# Nanobody variants against a DUF4325 domain-containing protein

The target is a DUF4325 domain-containing protein from Pseudomonadota.

Target sequence: MEYSGNIMTNQKIITVVKDYSKSPYGRYSNEVQAGEEDTTGERFRKELLEPALHQYDYVIVDLTGYNRYARSFIDEAFGGLISSGAFTLHDLQQKLSYRHDDLPSIVELIRSRIEWAEEMRHIE

Starting nanobody, numbered sequentially along the chain: QLQLVESGGGLVQAGGSMRLSCAASGSLSGRSTGWHRQAPGKQRELVAAIFKDETKYDDSVKGRFTISRDNTKNTVYLQMNSLKVEDTAVYYCARRAYLRIDELYWGQGTQVTVSS

All structures and binding effects here are computed and await experimental confirmation.

## R96V/I101T

With R96V/I101T in CDR3, the target is predicted to be engaged far better than by the starting design. Binder R96 forms a salt bridge with target E119, whereas valine lies against target H122 and I123. T101 loses isoleucine's hold on H122, but binder L46 and A49 now reach I123, and binder R31 settles against E119. A compact nonpolar residue at 96 may let the surfaces close up, though neither mutation is tested alone. This mutant becomes the baseline.

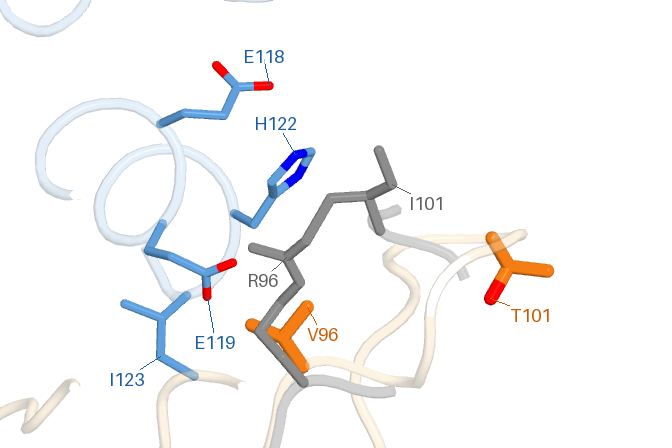
R96V/I101T near target E118, E119, H122 and I123, with old side chains gray, new ones orange and target residues blue. The close-ups each come from a single predicted structure, whose polar contacts are dashed; some don't hold up in repeat predictions, and the text doesn't count them.

## E54R/V96A

Predicted binding by the E54R/V96A mutant trails the baseline by a wide margin. In CDR2, E54 pairs with target R71 and R113 and rests on W116. Arginine would probably be repelled there, and alanine at 96 would cover less of H122 and I123, but the mutant yields no reliable pose to check.

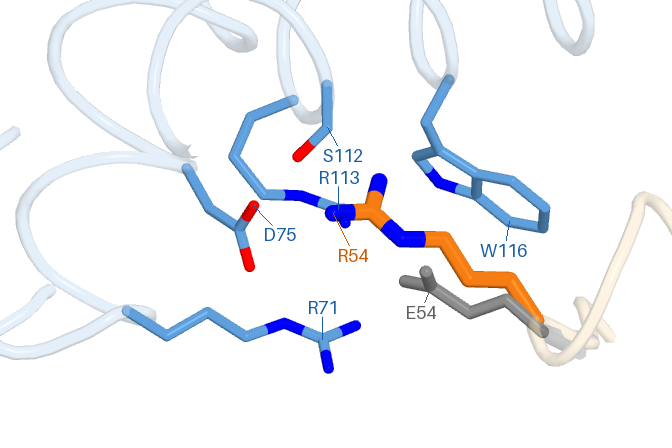
E54R overlaid on the baseline pose, with target R71, D75, S112, R113 and W116.

## R31G/R95K

Judged against the baseline, R31G/R95K confers greatly diminished predicted binding. Glycine removes the CDR1 arginine's salt bridge and packing with target E119, while lysine at CDR3 position 95 loses only a marginal contact with target I123. The missing salt bridge is the likelier cause, although the two effects are not separated.

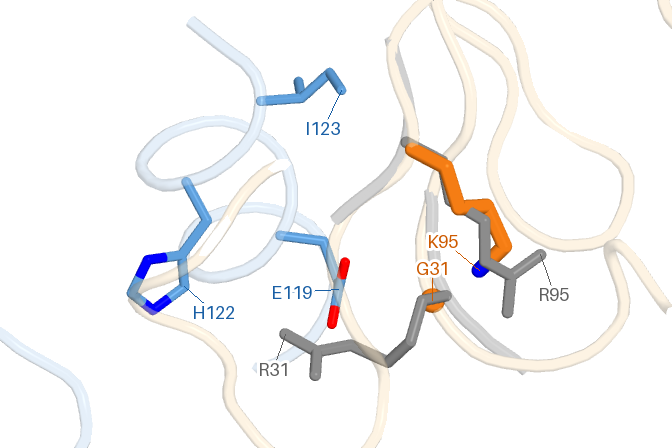
R31G/R95K with target E119, H122 and I123.

## R31I/A94E

Were the binder to take on R31I/A94E, the expected result would be a large loss of binding. Isoleucine cannot pair with target E119, and glutamate adds charge at the base of CDR3, where alanine grazes target I123. Either could be responsible, and the mutant's placement is too uncertain to tell.

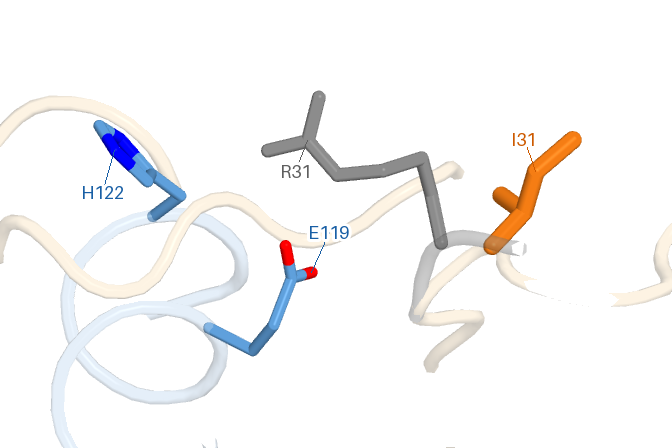
R31I overlaid on the baseline pose, with target E119 and H122.

## S32H

For S32H, predicted affinity is severely compromised. S32 in CDR1 sits against target E119, hydrogen bonding through both backbone and side chain. No dependable complex emerges with histidine, whose ring may be too large for this space.

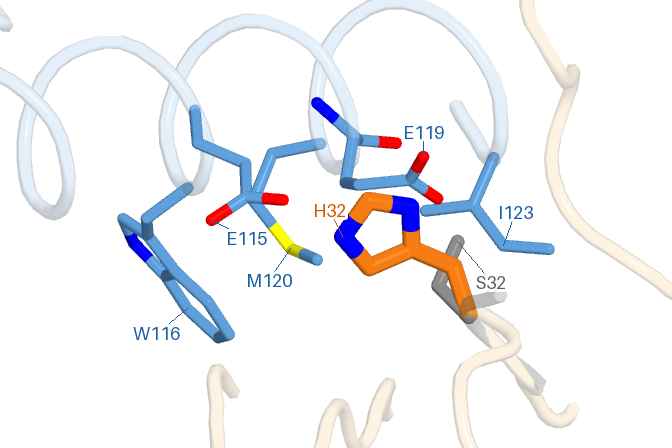
S32H overlaid on the baseline pose, with target E115, W116, E119, M120 and I123.

## S32A

The computed consequence of S32A for complex formation is a gain. Alanine gives up the side-chain hydrogen bond to target E119 but keeps the backbone bond and packing, and also meets target I123. Binder T101 gains a hydrogen bond to H122. Small size seems to matter more here than the hydroxyl, and S32A joins the baseline.

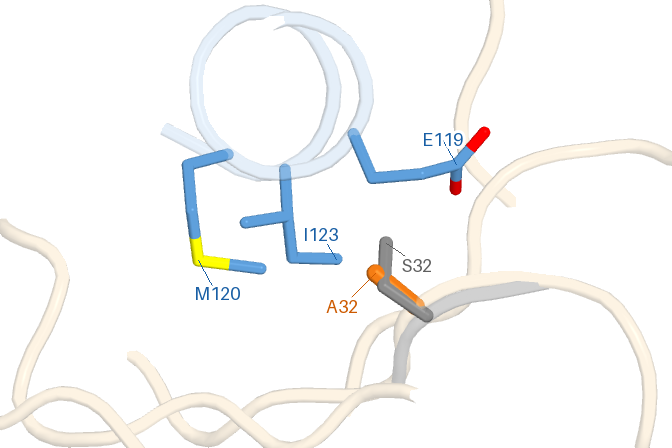
S32A with target E119, M120 and I123.

## Y98S/T101S

With Y98S/T101S in CDR3, the modelled binder engages the target better than the baseline does. Y98 has no stable contact, and S98 only brushes target H122. S101 keeps just the backbone hydrogen bond to that histidine.

The main new contacts come from binder L99, which lies against target E118 and H122 and bonds to H122 through its backbone. The smaller residues may let the loop reseat, outweighing lost packing of R31 on E119 and A32 on I123. Both mutations are carried forward.

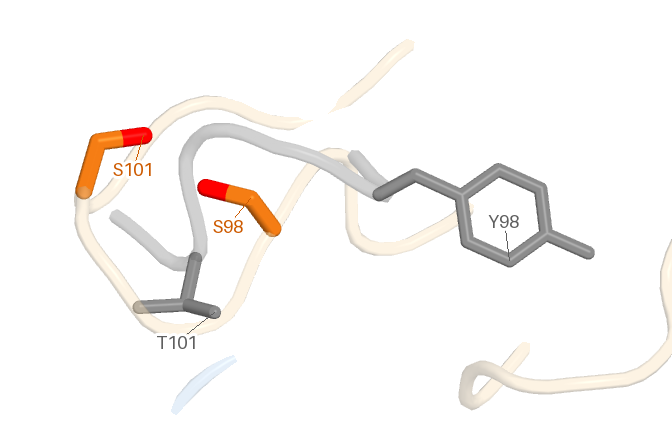
Y98S/T101S with the previous binder overlaid on the new pose and no target residue near enough to draw.

## F51H/K56T

Computed binding by F51H/K56T falls far behind the baseline. In CDR2, F51 covers target E115, W116 and E119, while K56 runs along W116 and M120 and pairs with E124. Neither replacement keeps a lasting contact, and the binder shifts position. The smaller polar side chains probably cannot cover this helical surface.

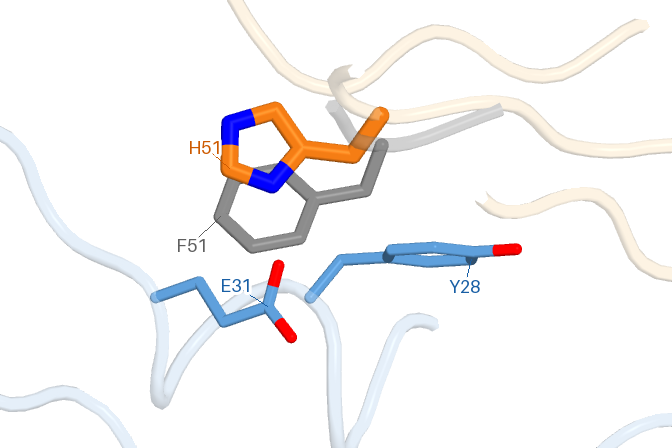
F51H with the baseline binder overlaid on the new pose, near target Y28 and E31.

## E54P/R95Y

Relative to the baseline, E54P/R95Y confers much weaker predicted binding. Proline cannot form E54's salt bridges to target R71 and R113 and may distort CDR2. Tyrosine replaces an arginine that scarcely reaches target I123. Without a trustworthy pose, the contribution of each remains open.

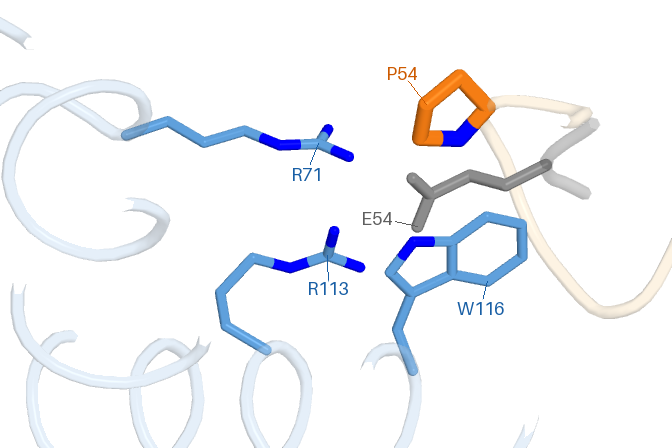
E54P overlaid on the baseline pose, with target R71, R113 and W116.

## A94F/L104Y

Adopting A94F/L104Y in CDR3 would bring a large predicted loss of binding. F94 presses on target I123, and Y104 trades leucine's packing there for a hydrogen bond to the H122 backbone. Despite added contacts from binder K56 and D102, binder L46 loses E124, and A49 loses M120 and I123. The larger rings may prop the surfaces apart.

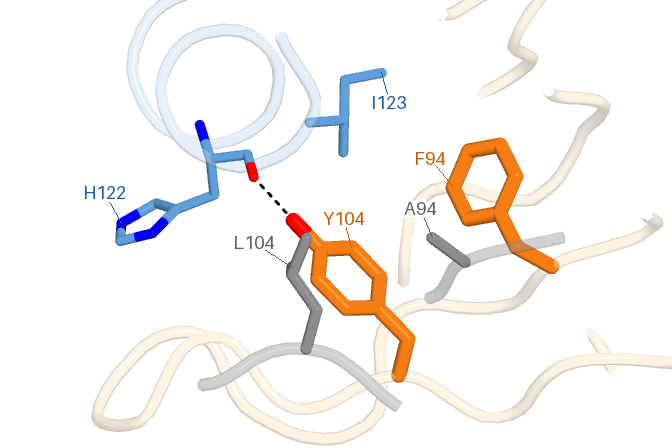
A94F/L104Y with target H122 and I123.

## T55Q/D102L

For T55Q/D102L, predicted affinity is essentially unaltered. Before and after, CDR2 position 55 only skims target W116, and CDR3 position 102 skims R121 and H122, so both appear peripheral. Binder L99 loses its backbone bond to H122 at no evident cost. The baseline stays unchanged.

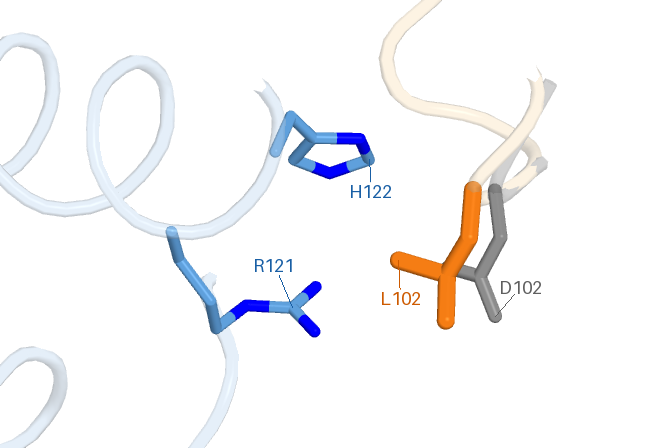
D102L with target R121 and H122.

## E54D/V96H

The modelled effect of E54D/V96H on complex formation is a large loss. Aspartate retains the contacts with target R71, R113 and W116. Histidine hydrogen bonds to E119 and H122 but leaves I123, as does binder A49, although A32 regains it. Binder L99 also loses its E118 packing and H122 bond. This suggests that a polar ring suits position 96 poorly, without excluding a cost from the shorter acid.

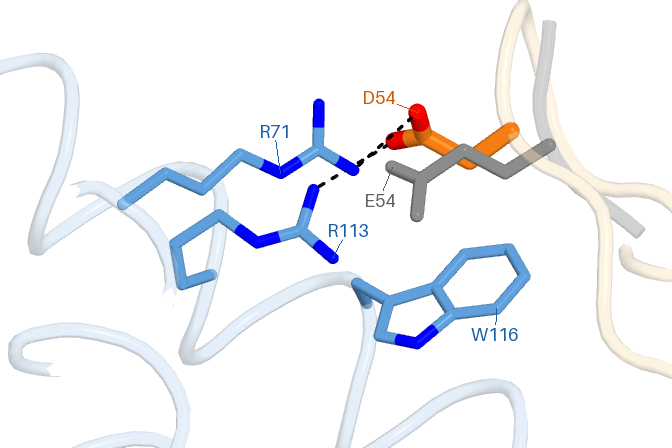
E54D with target R71, R113 and W116.

## R95D/L104R

With R95D/L104R in place, predicted engagement is far worse than for the baseline. D95 remains marginal to target I123, while R104 keeps contact with it and bonds to the backbone of H122, I123 and E124. However, binder L99 and S101 lose their bonds to H122, and A49 loses I123. Accommodating these charges may unsettle CDR3.

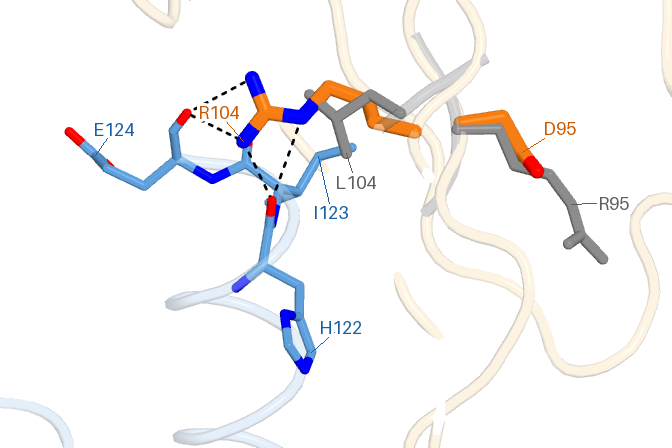
R95D/L104R with target H122, I123 and E124.

## T33I

Predicted binding by T33I resembles that of the baseline. Either side chain at this CDR1 position hardly reaches target I123, so extra hydrophobicity seems to have little to act on. The mutation is not kept.

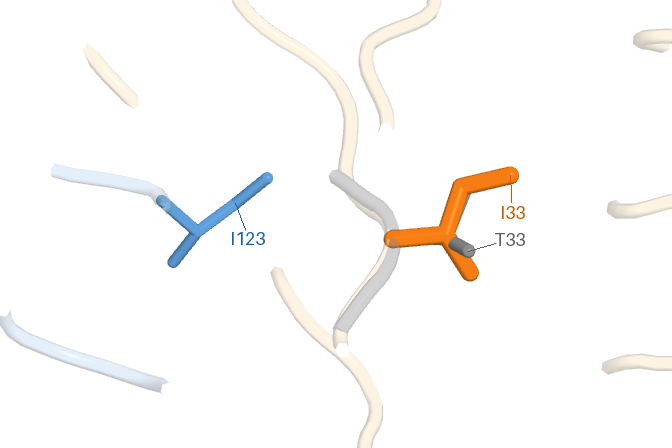
T33I with target I123.

## V96I

Judged against the baseline, V96I confers no appreciable change in computed binding. Isoleucine preserves packing with target H122 and I123 and adds E119, while binder A32 loses its packing on E119. Either branched nonpolar residue appears to fit, and valine stays.

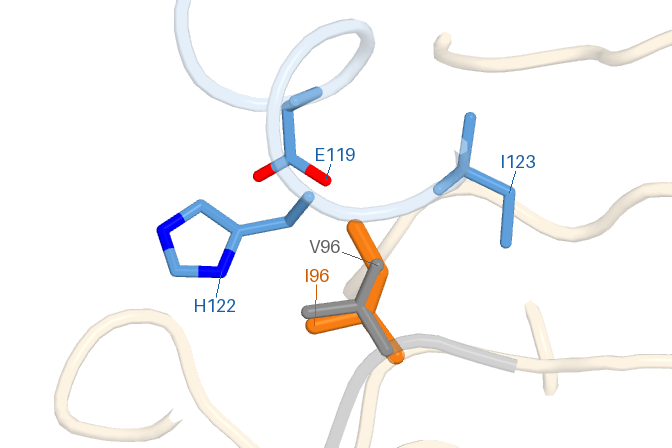
V96I with target E119, H122 and I123.

## R31F/K56V

Were the binder to carry R31F/K56V, binding would be expected to drop sharply. Both salt bridges, to target E119 and E124, disappear. F31 only grazes E119, and V56 keeps M120 but not W116. Binder L99 also leaves E118. New contacts from binder D102 to R121 and A32 to I123 apparently do not compensate.

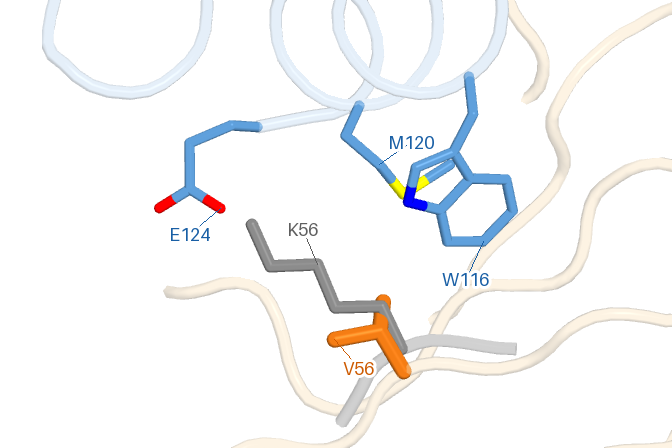
K56V with target W116, M120 and E124.

## S32A/R96V/Y98S/I101S

The best design combines these mutations, with position 101 reaching serine by way of threonine. Its interface is confidently modelled, and it is predicted to bind far better than the start.

Final sequence: QLQLVESGGGLVQAGGSMRLSCAASGSLSGRATGWHRQAPGKQRELVAAIFKDETKYDDSVKGRFTISRDNTKNTVYLQMNSLKVEDTAVYYCARVASLRSDELYWGQGTQVTVSS

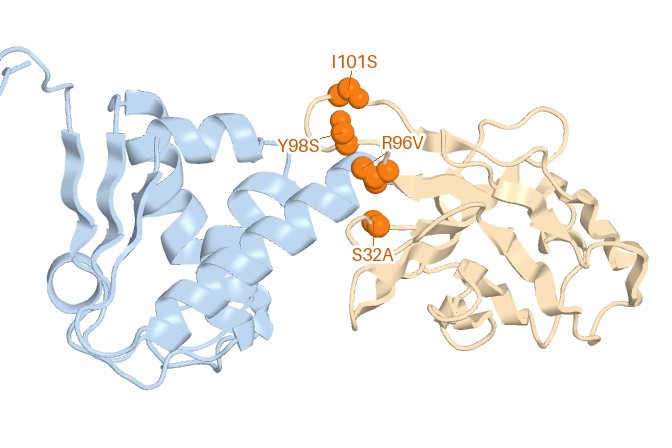
The final complex, with the target pale blue, the binder pale orange and side chains differing from the start as orange spheres.

The predictions favor close nonpolar packing on the target's C-terminal helix, flanked by complementary charges. Binder F51 and K56 cover target W116, while H36, L46, A49, V96 and L104 surround I123. The charge pairs to preserve are binder R31 with E119, K52 with E115, E54 with R71 and R113, and K56 with E124, although K52 is never varied and the others change only in double mutants.

The models prefer alanine at binder position 32, valine or isoleucine at 96, and serines together at 98 and 101, with L99 against target H122. Positions 33, 55 and 102 tolerate the substitutions tried. The predictions argue against bulk at 32, paired aromatics at 94 and 104, removing the salt bridges, and adding hydrogen bonds at the expense of packing around target I123.